Client: The target is a BLUF domain-containing protein from Sphingomonadaceae: MKRLLYISTARSILHASELDDLLLKAREANSRVGITGLLIVGGRRFLQVLEGADEAIAATYERIRHDPRHFALVKLHDKEVGSRAFGSWAMGFEQVVDG

The starting design is a 94-residue minibinder: QKSKKFIYKAYAIGFALKLFKKLVKSKKKKGINTSERRERISGLIELFREVIEEMEEIKKEFKETETGKEVKIMEKIIKVLKKMLKIMKKLKKQ

Where do they meet?

Consultant: On the target's strands and adjoining loops. Binder helix 1 covers a hydrophobic patch around target I40, L47 and V96, while helix 2 reaches target F86, W89 and the charged R3, K79 and E94. Every structure here is model-generated, and every effect on binding is predicted from those interfaces rather than measured.

Client: How does the candidate with E39S and E46K compare with the start?

Consultant: It ranks about the same, so the start remains the running best. Serine gives up a hydrogen bond to target S88. Lysine loses the salt bridge to target R3 but hydrogen-bonds to target S83 and the R84 backbone, which may compensate.

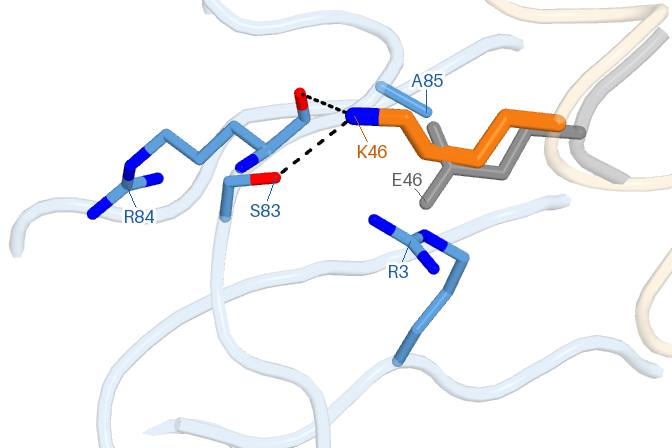
E46K beside target R3, S83, R84 and A85, with the old side chain gray, the new one orange and target residues blue. Dashes in these pictures mark polar contacts in a single prediction; the discussion ignores those that don't recur across predictions.

Client: What about E36D with R40K?

Consultant: Predicted binding is essentially unchanged, and neither is kept. Both substitutions preserve charge, and the hydrogen bond to target W89 and salt bridge to target E94 survive. Lysine leaves target F86 but bonds to the target's F93 backbone.

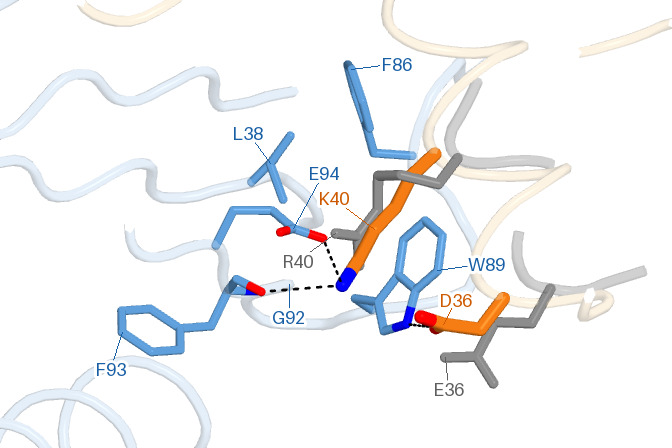
R40K and E36D near target F86, W89, F93 and E94.

Client: And L19F with E50A?

Consultant: That candidate ranks worse. Phenylalanine spreads onto target G42 and F46, while binder A16 loses target L47. Alanine cannot make glutamate's salt bridge to target R3 or its hydrogen bond to target H77. Either crowding or the missing polar bonds could be responsible.

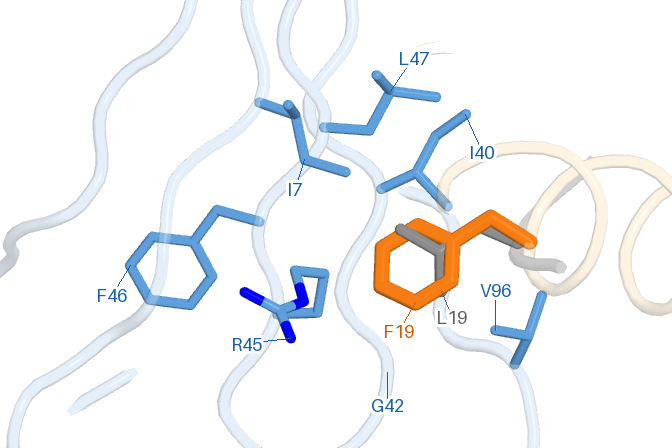
L19F among target G42, R45, F46 and L47.

Client: What do K27F, E39K and E54D do together?

Consultant: They give a predicted gain, and all three enter the running best. Position 27 trades a salt bridge with target E94 for packing against it. Position 39 loses its bond to target S88 but stays against target W89. The shorter aspartate hydrogen-bonds to target H77, which glutamate only brushed. That bond may help, though no substitution is isolated.

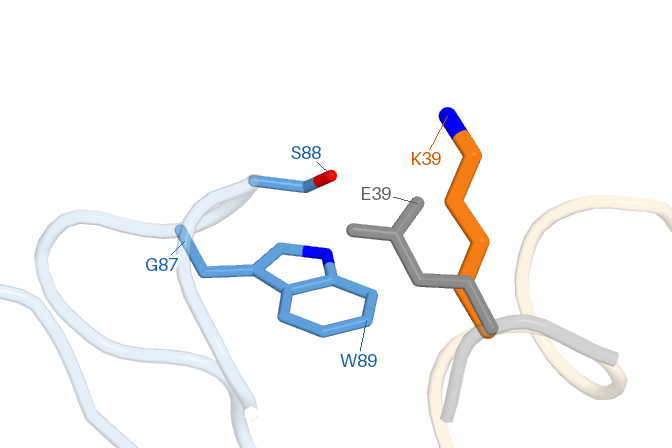
E39K beside target G87, S88 and W89.

Client: How do I13D and L44M fare on that design?

Consultant: They rank level with it and are dropped. Isoleucine only grazed target L76, and aspartate makes no lasting contact. Methionine rests on target F86 as leucine did, apparently filling the same hydrophobic role.

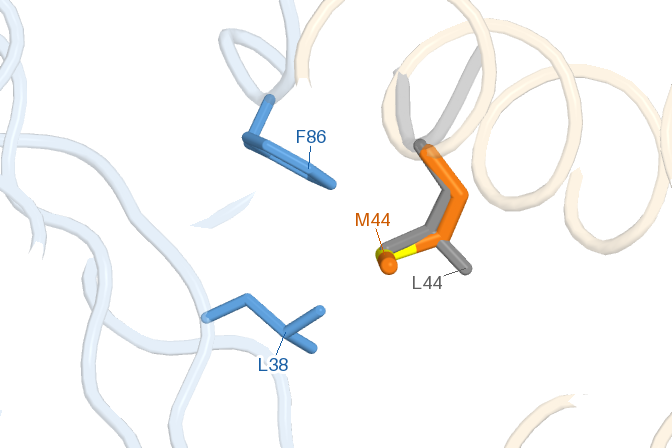
L44M with target L38 and F86.

Client: What about L19W, R40K and L44M?

Consultant: Predicted binding is weaker. Lysine adds the bond to the target's F93 backbone, methionine adds target L38, and tryptophan extends to target I7, I40 and V96, among others. Yet binder K9, A12 and A16 lose target L76, V74 and L47 respectively, suggesting that the large ring displaces helix 1.

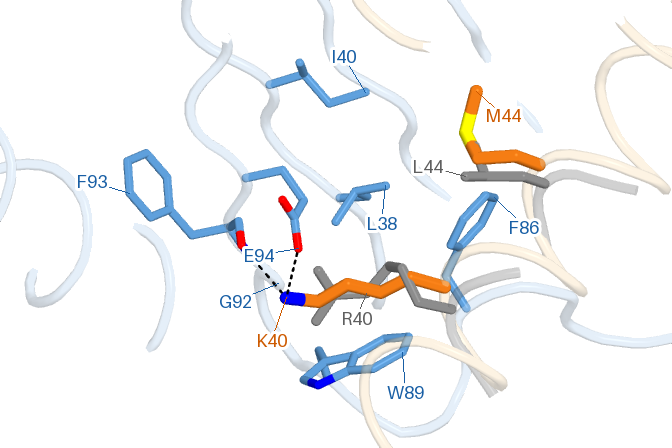
R40K and L44M near target L38, F86, F93 and E94.

Client: And L19T, R40F and L47F?

Consultant: A large predicted loss. Threonine gives up target R45, and phenylalanine at 40 cannot form the salt bridge to target E94. Binder F47 makes fuller contact than leucine with target L5, V49 and F86, but binder E53 loses its bridge to target K79. The lost charge pairs plausibly contribute.

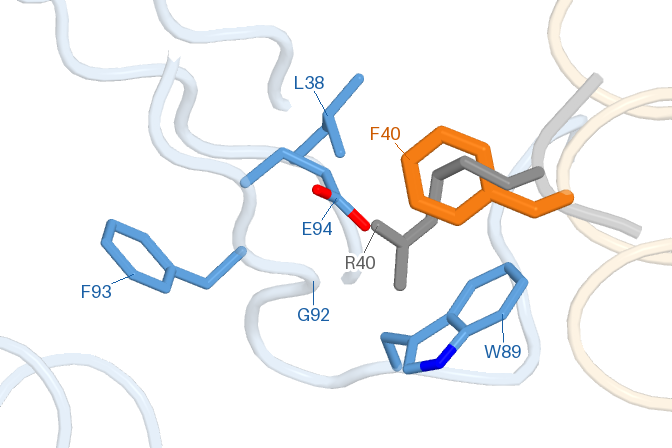
R40F beside target L38, W89 and E94.

Client: How does the candidate with I41F, G43A and L44M do?

Consultant: It underperforms in silico. Position 41 has no stable target contact either way. Alanine presses on target A85 and F86, which glycine only skimmed, and position 44 shifts from target F86 to L38. Even a methyl group may crowd this target loop.

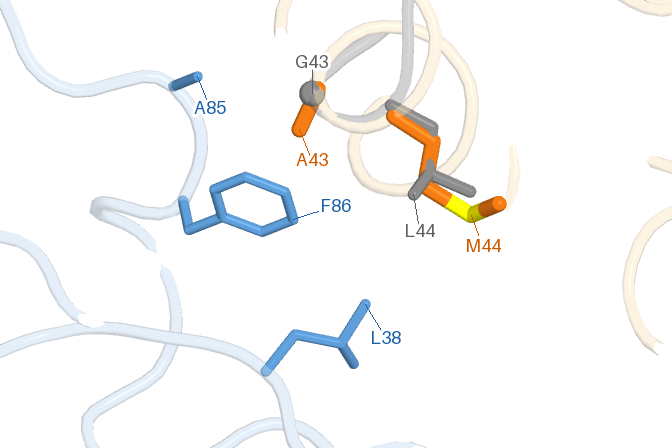
L44M and G43A with target L38, A85 and F86.

Client: And just G43A and L44M?

Consultant: That ranks far worse than the running best. Alanine meets target F86 and W89, methionine hardly reaches the target, and binder A16 and F20 lose target L47 and I40. Since L44M is tolerated alongside I13D, G43A is the likelier cause. The contacts don't explain why the loss is smaller with I41F.

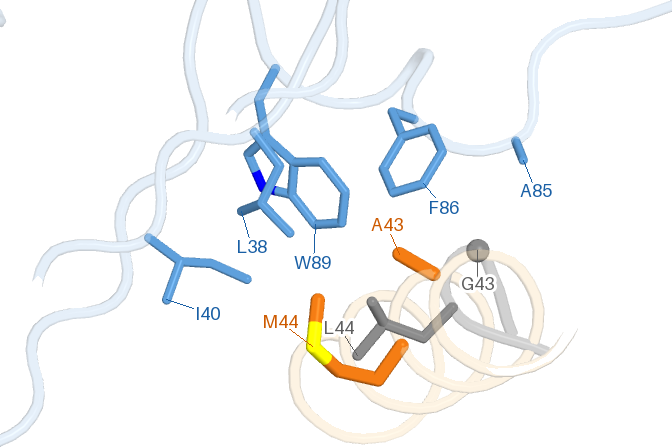
G43A and L44M near target L38, I40, F86 and W89.

Client: What happens with A16G, L23R and R38K?

Consultant: Predicted binding is far weaker. The candidate has no reliable placement on the target, so its new contacts are unknown. Binder L23 lay against target I40, E94 and V96, where arginine would bring charge into partly hydrophobic surroundings. Glycine removes the methyl touching target L47 and may loosen the helix. Binder R38 had no regular contact to lose.

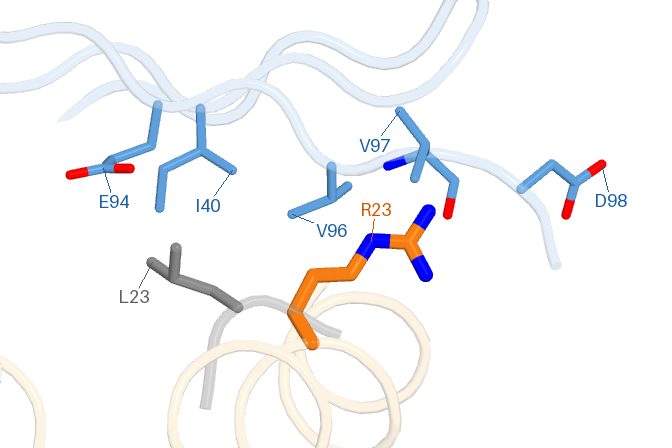
L23R laid onto the earlier design's pose, near target I40, E94 and V96.

Client: What about A16G with L19W?

Consultant: The pair ranks far worse. Both positions leave target L47: glycine only grazes target I7, while tryptophan lies against target G42, R45 and V96. Binder F20 also loses target I40. Shrinking a neighbour apparently fails to make useful room for the ring.

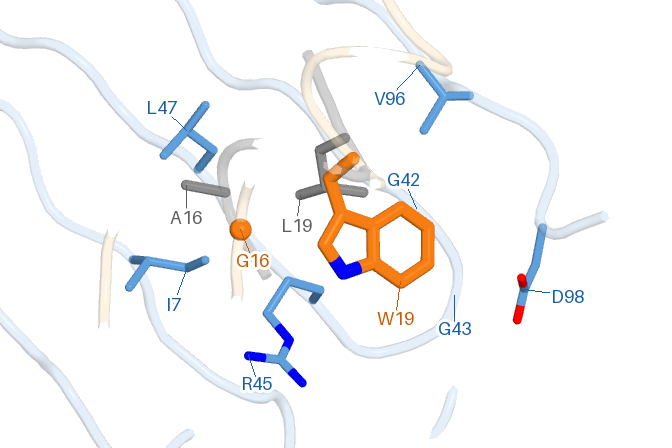
L19W and A16G among target I7, G42, R45, L47 and V96.

Client: And A16F with G43V?

Consultant: This candidate is predicted to bind much more weakly. Phenylalanine keeps target L47 and adds target I7, R45 and F46, while valine meets target L38, F86 and W89. However, binder L19 loses target R45 and L47, and binder F20 loses target I40. Bulk at these small positions probably disturbs the neighbouring fit.

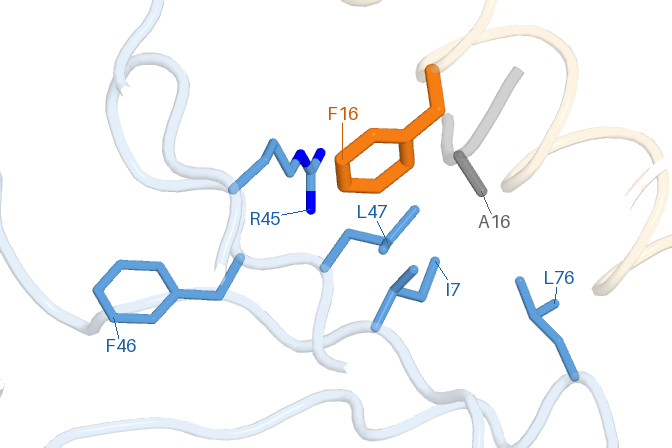
A16F beside target I7, R45, F46 and L47.

Client: How about A12N, F15V and K22Q?

Consultant: There is no clear predicted change, so the running best stands. Positions 12 and 15 keep target V74 and R45 respectively, and both add target I7. Glutamine retains target V96 without lysine's salt bridge to target D98, so that bridge seems dispensable or offset.

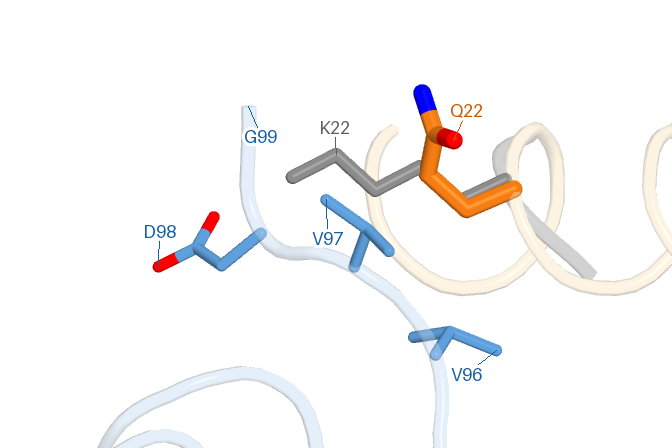
K22Q near target V96, V97 and D98.

Client: What comes of R40K with M55Y?

Consultant: The pair outperforms the running best in silico, and both are carried forward. Lysine keeps arginine's contacts with target L38, W89 and E94, including the salt bridge, and adds the bond to the target's F93 backbone. Tyrosine, which carries a hydroxyl, hydrogen-bonds to the target's L76 backbone, where methionine had no stable contact. R40K brings no predicted gain in its earlier combinations, which points toward M55Y without isolating it.

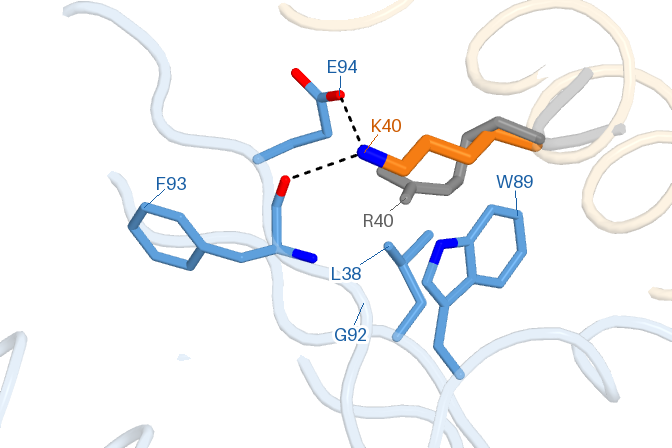
R40K with target L38, W89, F93 and E94.

Client: From there, what about F27V and V51H?

Consultant: A predicted loss. Valine no longer reaches target E94. Histidine keeps target H77 and adds target L5, but binder E50 loses its hydrogen bond to target H77, and binder Y55 its bond to target L76. The larger, polar ring may upset that network.

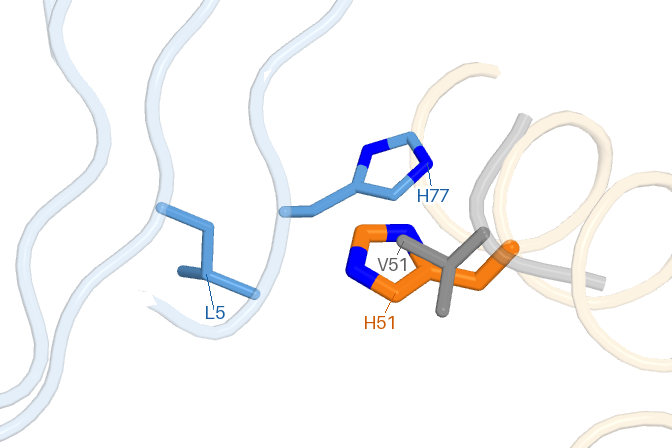
V51H beside target L5 and H77.

Client: And L19W, I41F and L44M?

Consultant: Together they rank far worse. Tryptophan gains neighbours such as target V41 and G42 but leaves target L47, as does binder A16, and binder F20 loses target I40. Methionine keeps target F86 and adds target L38, while position 41 stays off the interface.

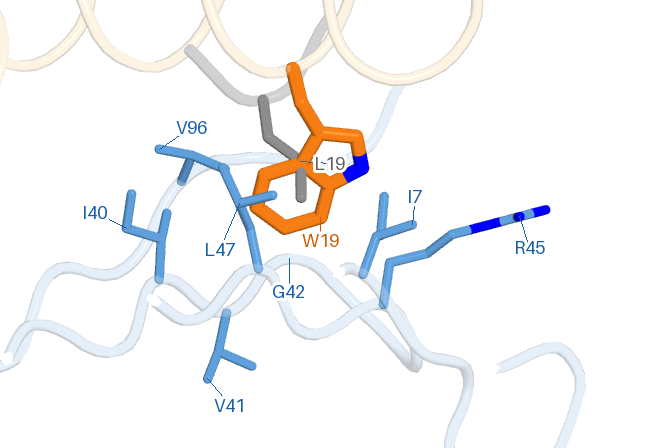
L19W among target I40, V41, G42, R45 and L47.

Client: What about L19W and I41F alone?

Consultant: Predicted binding is again far weaker, so this loss doesn't require L44M. Tryptophan leaves target L47, and binder K9, A12 and A16 lose their partners. With binder F41 making no lasting target contact, tryptophan is the likelier cause, though an effect on the binder's fold remains possible.

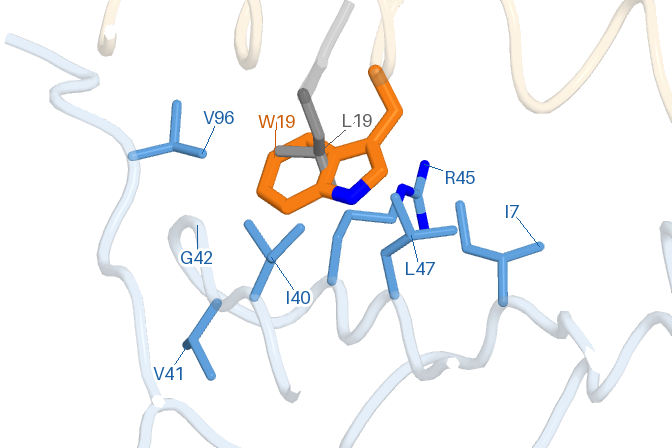
L19W near target I7, I40, R45, L47 and V96.

Client: How do A16M, K22F and K40Y fare?

Consultant: They rank worse. Methionine keeps target L47 and adds target L76. Phenylalanine stays against target V96 but loses lysine's bond to the target's V97 backbone. Tyrosine preserves the bond to target F93 but not the salt bridge to target E94. Any of the three could contribute.

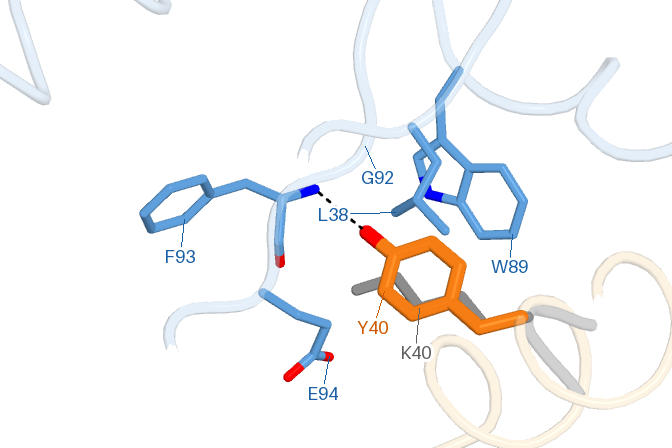
K40Y beside target L38, W89, G92, F93 and E94.

Client: Which design is best overall?

Consultant: The one carrying K27F, E39K, R40K, E54D and M55Y, which ranks far better than the start and has a confidently predicted interface: QKSKKFIYKAYAIGFALKLFKKLVKSFKKKGINTSERRKKISGLIELFREVIEDYEEIKKEFKETETGKEVKIMEKIIKVLKKMLKIMKKLKKQ

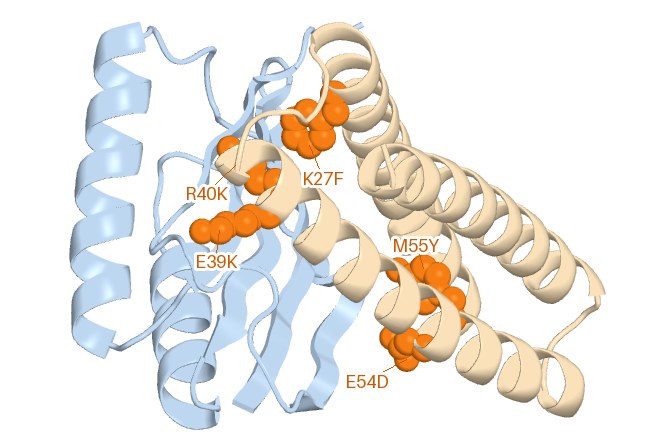
The final complex, with the target pale blue, the binder pale orange and side chains that differ from the start as orange spheres.

Client: So what does this target want from a binder?

Consultant: On helix 1, the predictions favor a close hydrophobic fit: a small A16 and medium-sized L19 on target L47, with binder F20 and L23 covering target I40. On helix 2, they favor G43 and a leucine-sized residue at 44 beside target F86, and a long positive side chain at 40 that lies along target W89 and pairs with target E94. Further along, the favored design has acidic E50, E53 and D54 facing target R3, K79 and H77, and Y55 bonding to the target's L76 backbone.

Candidates rank worse with aromatics at binder 19 or 40, anything larger than glycine at 43, or replacements for A16, although these substitutions always come with others. Across the predictions, a bigger side chain often touches more of the target while costing its neighbours their contacts, so the fit of the whole helix is the better guide.